Designing a minibinder against an archaeal universal stress protein

An arginine ends the target chain, offering a binder both a positive charge and a backbone to pair with. The target is an archaeal nucleotide-binding protein related to universal stress protein UspA, and the minibinder has 81 residues.

Target sequence: MHLLLCLGPGEPAVDAFDSAVERATEADDDVTVAVFGDSEDRERLTAHARDRLEGVDVPAELRELESDPASRLVELAEEEGVDRIVLSGGERSPLGKIQLSRVAEFVLLNATTTVTLIR

Starting binder: GEVIYEEITIPPKPPPPKKDGKTTYYKVLEYTVVDEDGNEITYYKRAKATYTYKYNKKTGKYTPLSLDIEEGEEITEDELQ

Backbone model:
């Protein structure tokens, strides 16, 4: 498969990204990484992504999204023809609802691609 | 063992109806868990997904407003029919 791995600020998103890279390597999947956040976050997250992608045997590309990240993620998924968009989130609330970040909600509302949330 | 990884796979949304308001779809979500020993299990749950759109009859365009997903009961592969 070809995965779009979305990497934004926050420790849960970084942990989800690390797990996704490990699993993609095990599954021999192709990876596009999209980094978003403010300028300082993007610099730190891009460095993190490059470090995790160093030495993996799968094809991997890294893209930095400067503005309007939710829309750009949807556009990128379509442009690249990805099989899945992978984001952090999806924790169950006490009321039984799946918690969605603003980015995840937008992606689920607008994308025609399968979405995987990592809890 | 203790679960260390869990993912939820959500199928693509259906096309919205040509009207304003809430539309509810009953979906099957796929869950994959991995424990600390590397054991991997896949299971399925029903879910109630409510999409809210605003539809402009003059332009034919949709404005997505919100999405609410409520987990339901676990189901077996036989029930996926």
């Amino acid at each position: 498969m070809h995965l779009l791995l979305c990497l934004g600020p926050g420790e849960p998103a970084v942990d989800a990204f690390d797990s996704a890279v490990e699993r993609a390597t095990e599954a021999d999947d192709d990876v596009t990484v999209a980094v978003f956040g403010d300028s300082e976050d993007r610099e730190r997250l891009t460095a993190h992504a490059r470090d995790r992608l160093e030495g993996v045997d799968v094809p991997a590309e890294l893209r930095e999204l400067e503005s309007d990240p939710a829309s750009r993620l949807v556009e990128l998924a379509e442009e690249e023809g990805v099989d899945r968009i992978v984001l952090s989130g999806g924790e169950r609330s006490p009321l039984g609802k799946i918690q969605l970040s603003r980015v995840a909600e937008f992606v689920l509302l607008n994308a025609t691609t399968t979405v995987t949330l990592i809890r | 063992g203790e679960v260390i990884y869990e993912e939820i796979t959500i199928p693509p949304k259906p096309p919205p109806p040509k009207k304003d308001g809430k539309t509810t779809y009953y979906k099957v979500l796929e869950y994959t868990v991995v424990d600390e020993d590397g054991n991997e299990i896949t299971y399925y749950k029903r879910a109630k997904a409510t999409y809210t759109y605003k539809y402009n009859k003059k332009t034919g365009k949709y404005t997505p407003l919100s999405l609410d997903i409520e987990e339901g009961e676990e189901i077996t592969e036989d029930e996926l029919q």

All structures and outcomes here are computed, and none has been confirmed by experiment.

Initially, the binder's first strand pairs with the target from Val115 to that last arginine, Arg119, while its fourth strand lies along target Gly96, Ile98 and the helix carrying Leu108 and Leu109. Each mutant makes substitutions in the working design, meaning the best binder so far.

1. Is predicted binding enhanced by Y5W+I8L+E71D? Result: No, diminished. Binder Trp5 keeps the tyrosine's contacts and adds target Ala20, while Leu8 shifts from target Gly90 and Arg119 toward Ile98 and Leu117. The binder's shorter Asp71 keeps the salt bridge to target Arg92 but loses the one to Arg119. That may be the cost, although no substitution is tested alone.

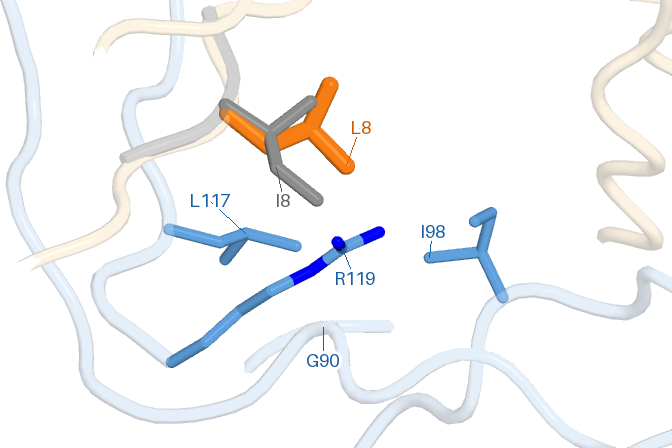
I8L, with the old side chain gray, the new one orange, and target Gly90, Ile98, Leu117 and Arg119 blue. Each close-up shows one of several predicted models, with close polar atoms joined by dashes; the description keeps to bonds found in a majority of the models.

2. What does I8W+P12T do to predicted affinity? Result: Reduces it sharply. Binder Trp8 retains the isoleucine's contacts and also reaches target Ile98. Binder Pro12 rests against target Thr112, Thr113 and Thr114, whereas threonine meets only Thr112. Proline's rigid ring may suit this loop, though the bulky tryptophan could share the blame.

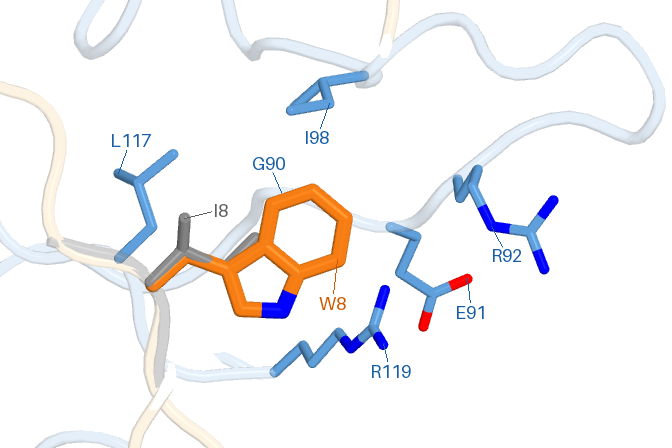
I8W among target Gly90, Ile98, Leu117 and Arg119.

3. Would T9Y+I10S be expected to bind less well than the working design? Result: Yes, far less well. Binder Thr9 hydrogen-bonds to target Arg84 and Thr116, and Ile10 lies against target Leu108 and Leu117 while pairing with the Val115 backbone. Neither replacement holds a lasting contact. Binder Glu6 also switches backbone partner from target Arg119 to Leu117, suggesting that the strand slips out of register.

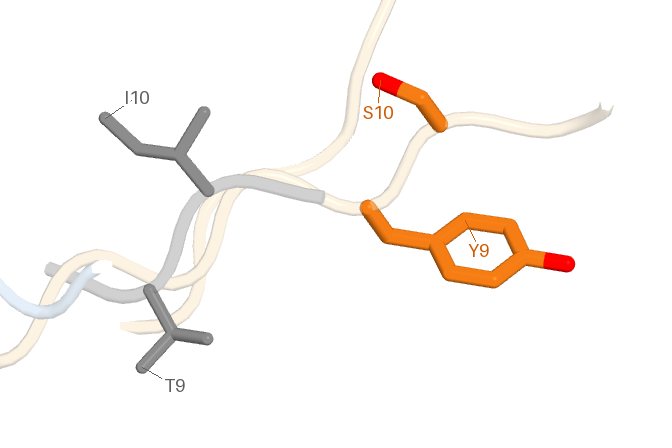
T9Y+I10S, with the old binder laid onto the new pose and no target residue near enough to draw.

4. Up, down or flat: where does modelled binding go after Y5E+P12D+L29I? Result: Far down. Binder Tyr5 leans on target Ser19, Arg23 and Ile118, which glutamate only grazes, and Asp12 has little hold on the target's threonine loop. Binder position 29 stays marginal. Trading two well-seated rings for charged groups that prefer water probably explains the drop.

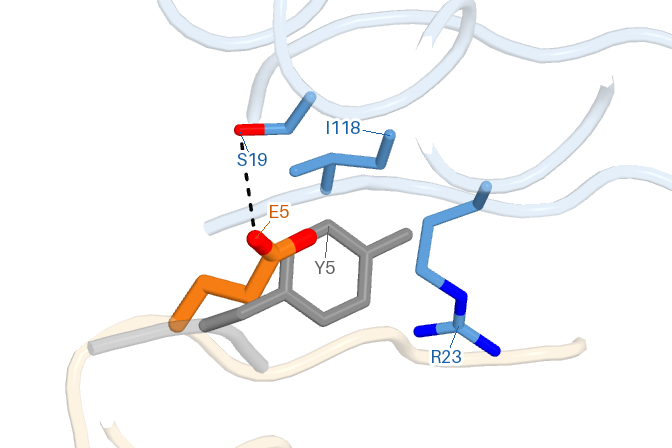
Y5E beside target Ser19, Arg23 and Ile118.

5. Imagine a binder that differs from the working design only by I8L+K13P. How would its predicted affinity compare? Result: Higher, and this mutant becomes the working design. Binder Leu8 trades target Gly90 and Arg119 for hydrophobic Ile98, keeping its backbone bond to Leu117. Binder Pro13 largely gives up the lysine's contacts with target Leu109 and Asn110. Elsewhere, binder Tyr31 and Tyr51 settle against target Arg119 and Leu109 respectively, so the benefit may be indirect.

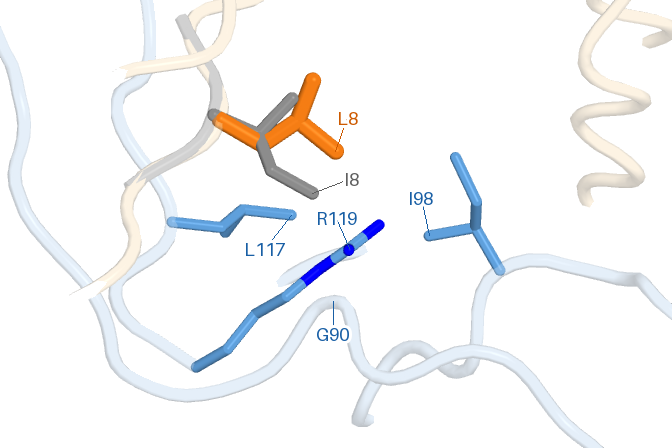
I8L near target Gly90, Ile98, Leu117 and Arg119.

6. Going by predicted binding, would you regret ordering L8I+V34I? Result: Not really; it is about unchanged, and the working design stays. Binder Ile8 regains target Gly90 and Arg119 while keeping Ile98, and binder position 34 only brushes target Arg23 with either side chain. Both swaps preserve hydrophobic character, which may be why they are tolerated.

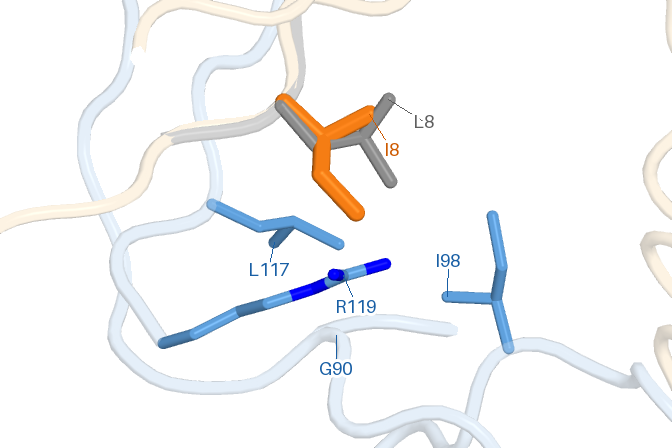
L8I with target Gly90, Ile98, Leu117 and Arg119.

7. Does E7A+E30D enhance computed binding? Result: No, it diminishes it. Binder Glu7 lies against target Thr116, whereas alanine touches Ile118 instead, and binder position 30 loses its faint contact with target Arg84. Binder Tyr53 and Tyr62 also leave target Leu109. The longer glutamates may help seat the binder, but their separate roles are unresolved.

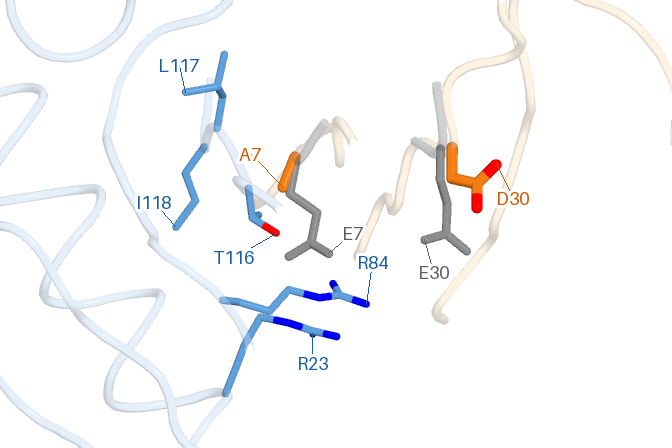
E7A+E30D near target Arg23, Arg84, Thr116 and Ile118.

8. What happens to predicted affinity with E6Q+K61L+Y62V? Result: It falls. Neutral Gln6 on the binder replaces a salt bridge to target Arg119 with a hydrogen bond. Binder Leu61 keeps the lysine's contacts with target Phe106 and Asn110, while Val62 retains the backbone bond to target Asn110 but no longer nestles against it. Lost charge pairing and the missing aromatic ring are both plausible causes.

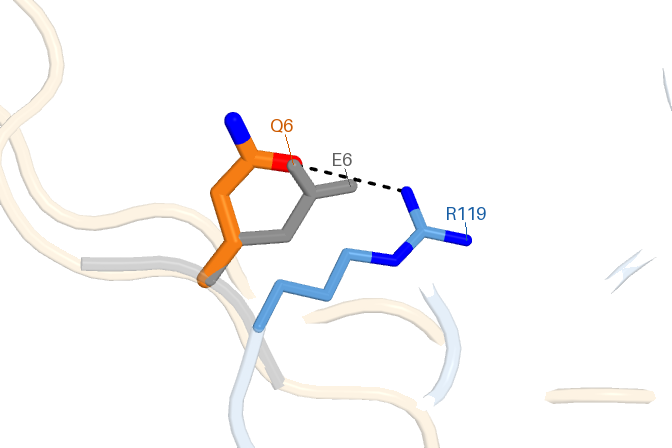
E6Q next to target Arg119.

9. Is E6D+T9Y predicted to bind less well than the working design? Result: Yes, less well. Binder Asp6 preserves the salt bridge and backbone bond to target Arg119. Binder Tyr9 touches target Thr116 but lacks threonine's hydrogen bonds to it and to Arg84. Position 9 seems the likelier cause, since tyrosine holds its hydroxyl much farther from the strand.

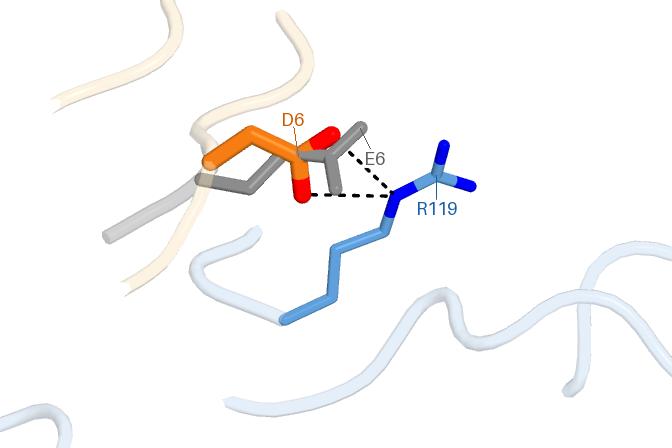
E6D next to target Arg119.

10. Does modelled binding go up, go down or stay flat after P13K+D20E+V34I? Result: Up, and all three substitutions enter the working design. Where proline only skims the target helix, binder Lys13 lies against target Leu109 and hydrogen-bonds to its backbone. Binder position 20 stays off the interface, and 34 remains at its fringe. Lysine offers the clearest explanation, though it is not isolated and contacts are lost elsewhere, including the salt bridge from binder Glu71 to target Arg119.

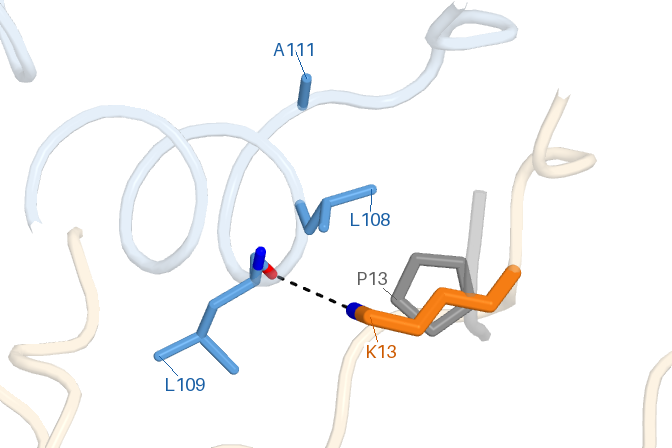
P13K beside target Leu108, Leu109 and Ala111.

11. Picture the working design with only I10L+P64R changed. How would its computed affinity compare? Result: Much lower. Binder Leu10 keeps target Leu108 and the backbone bond to Val115, and adds Leu117. Binder Pro64 fits against target Glu105, Phe106 and Leu109, but arginine retains only Leu109. A compact ring probably suits this helix face better than a long charged chain, though leucine's different branching may matter too.

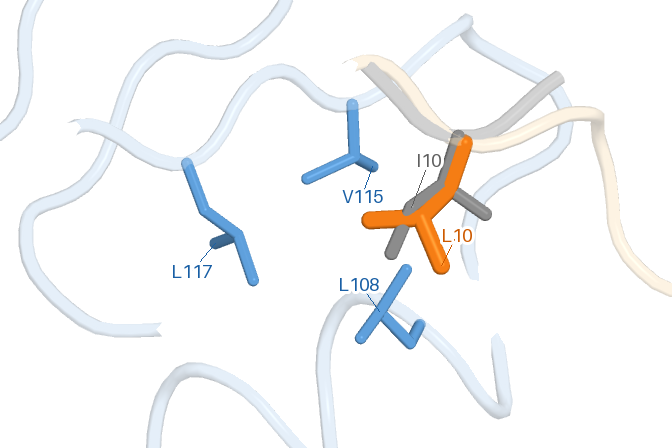
I10L among target Leu108, Val115 and Leu117.

12. Is T9W+P12I an order you would regret? Result: Probably; predicted binding gets worse. Binder Trp9 leans on target Arg84 but forfeits the hydrogen bond to Thr116, and binder Ile12 keeps target Thr113 while losing Thr114. Both losses echo earlier mutants, suggesting that threonine and proline fit this stretch better than their replacements.

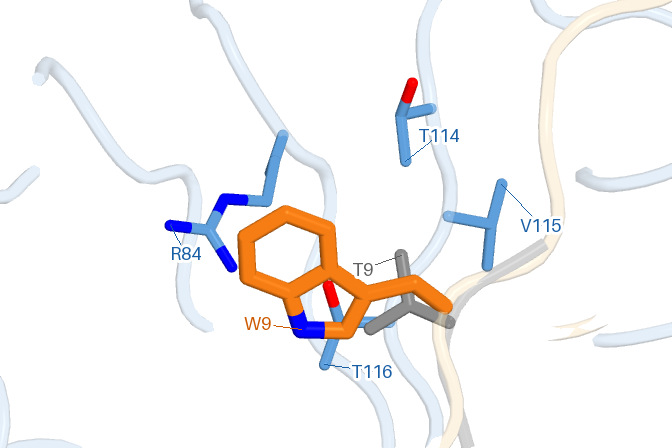
T9W with target Arg84, Thr114, Val115 and Thr116.

13. Is modelled binding enhanced by P12S+E70K+E71S? Result: No, diminished. Binder Ser12 loses target Thr114, and Ser71 gives up both the salt bridge to target Arg92 and the contact with Ile98. Binder position 70 has no stable partner before or after, but the salt bridge from binder Asp68 to target Lys97 disappears. A less acidic strand may be a poorer match for this basic patch.

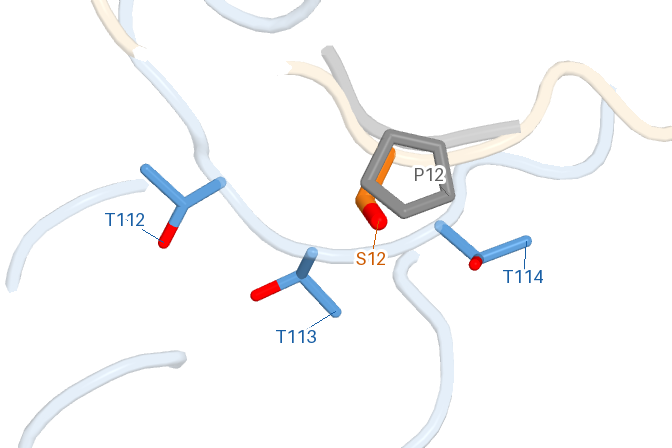
P12S against target Thr112, Thr113 and Thr114.

14. What does L8I+E20S do to expected affinity? Result: Leaves it about the same, so neither substitution is carried forward. Binder Ile8 turns from target Ile98 and Leu117 toward Gly90 and Arg119, with its backbone pairing intact. Binder position 20 still sits away from the target. Leucine and isoleucine again look interchangeable at position 8.

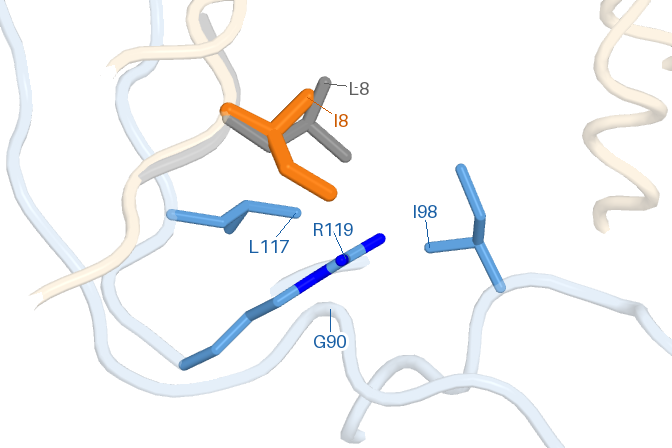
L8I amid target Gly90, Ile98, Leu117 and Arg119.

15. Would L8Y+K13D+E71R be expected to bind less well than the working design? Result: Yes, less well. Binder Tyr8 gains a hydrogen bond to target Arg119, but Asp13 loses the lysine's hold on target Leu109. Binder Arg71 removes the salt bridge to target Arg92 and brings positive charge close to Arg119. The two charge reversals plausibly outweigh anything the tyrosine adds.

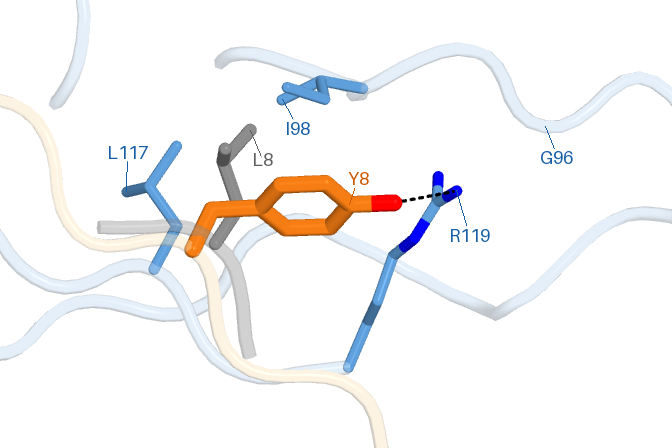
L8Y near target Gly96, Ile98, Leu117 and Arg119.

16. Up, down or flat: predicted binding after I10M+Y62T+E71Y? Result: Steeply down. Binder Met10 keeps the isoleucine's contacts, but Thr62 lets go of target Leu109 and Asn110. Binder Tyr71 gains a backbone bond to target Gly96 while losing the Arg92 salt bridge. Binder Tyr51, Tyr53 and Lys61 also lose contacts with the target helix, so a loosened grip there may contribute.

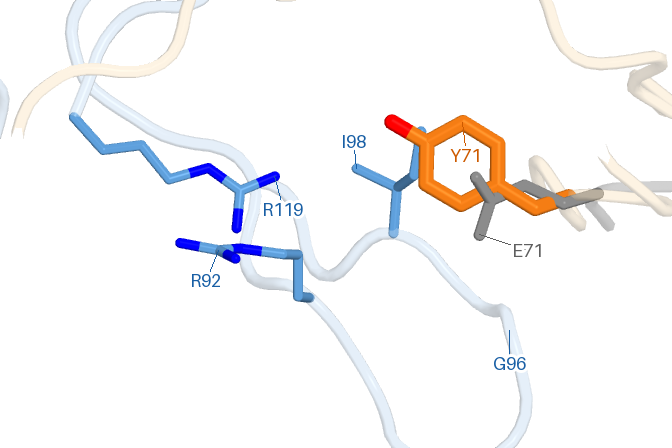
E71Y among target Arg92, Gly96, Ile98 and Arg119.

17. Suppose the only changes are L8I+Y62W. How would modelled affinity compare with that of the working design? Result: Lower. Binder Ile8 again turns toward target Gly90 and Arg119, while Trp62 loses the tyrosine's contacts with target Leu109 and Asn110, backbone bond included. Because L8I appears harmless in earlier mutants, tryptophan is the likelier cause, perhaps being too large to sit here.

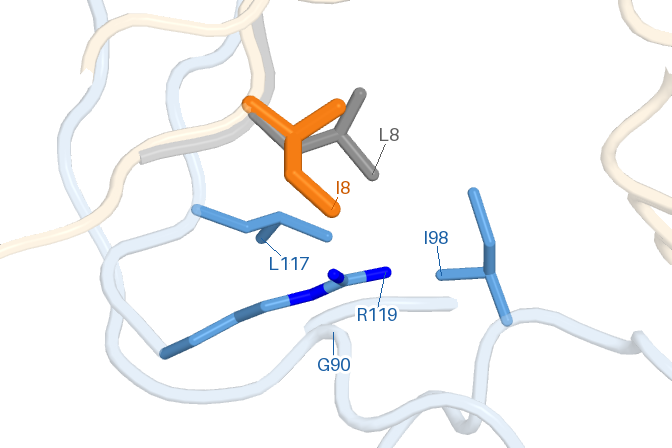
L8I alongside target Gly90, Ile98, Leu117 and Arg119.

18. Would you regret ordering Y62V+P64A+L67F? Result: Probably; computed binding gets much worse. Binder Val62 keeps its backbone bond but no longer rests against target Asn110. Binder Ala64 loses target Phe106 and scarcely reaches Glu105 and Leu109, whereas Phe67 meets the same target residues as leucine: Leu100, Glu105 and Leu108. The two smaller side chains likely leave the helix poorly covered.

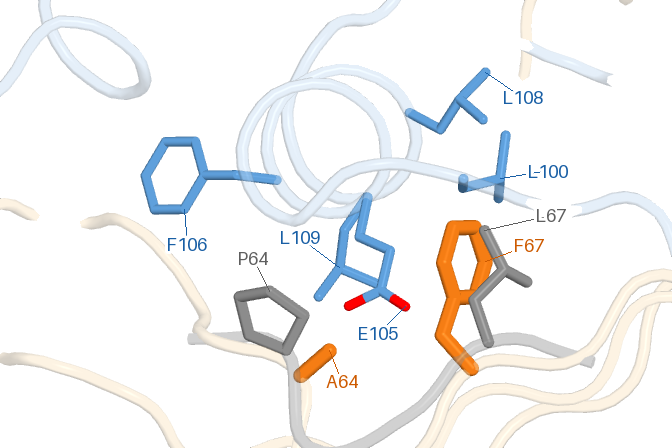
P64A+L67F with target Leu100, Glu105, Phe106, Leu108 and Leu109.

19. Does Y31R+Y62M enhance predicted binding? Result: No, it diminishes it. Binder Tyr31 only grazes the target, but arginine there puts a positive charge near target Arg119. Binder Met62, like valine, keeps target Leu109 and the backbone bond to Asn110 without fitting against that asparagine. Repulsion and the lost ring may both count.

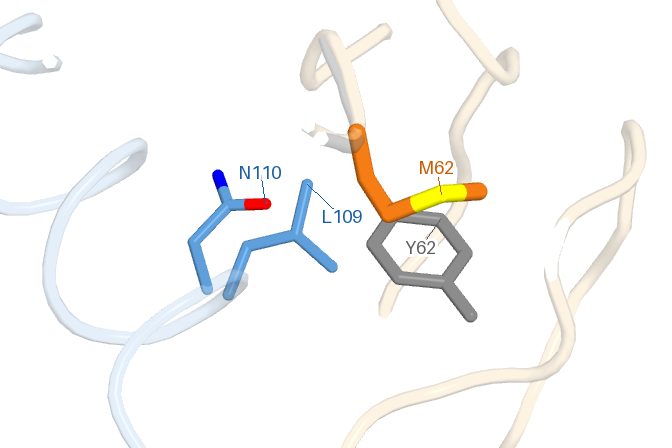
Y62M beside target Leu109 and Asn110.

The best design overall is mutant 10, which differs from the start by I8L+D20E+V34I and is predicted to bind far better. The contacts do not fully explain so large a gain: two of these positions hardly meet the target, and mutants 6 and 14 reverse I8L with little effect.

Final binder: GEVIYEELTIPPKPPPPKKEGKTTYYKVLEYTVIDEDGNEITYYKRAKATYTYKYNKKTGKYTPLSLDIEEGEEITEDELQ

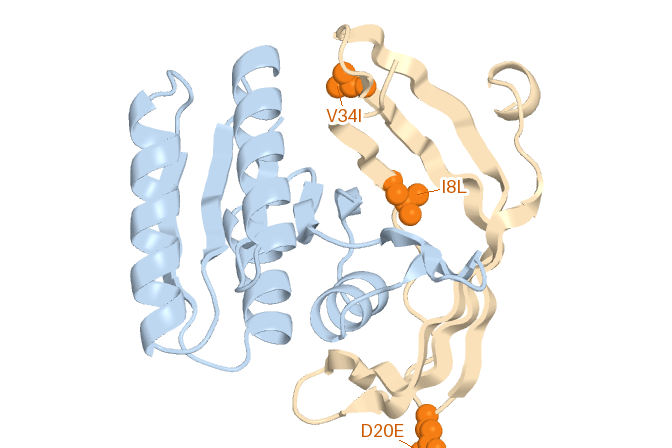
The final complex, with the target pale blue, the binder pale orange and the side chains that differ from the start as orange spheres.

What does this target want from a binder? Since substitutions always come in groups, each preference is an inference. The predictions favor a first strand paired with target Val115, Leu117 and Arg119. On the binder, that means an aromatic Tyr5, glutamates at 6 and 7, leucine or isoleucine at 8, a small hydrogen-bonding Thr9 and a hydrophobic Ile10, followed by Pro12 against the threonine loop and Lys13 reaching target Leu109.

On the binder's fourth strand, they favor Tyr62, Pro64 and Leu67 covering the target helix, with acidic Asp68 and Glu71 facing target Lys97 and Arg92. They disfavor bulky aromatics at binder position 9, replacement of Pro12, Tyr62 or Pro64, and added positive charge near target Arg92 and Arg119.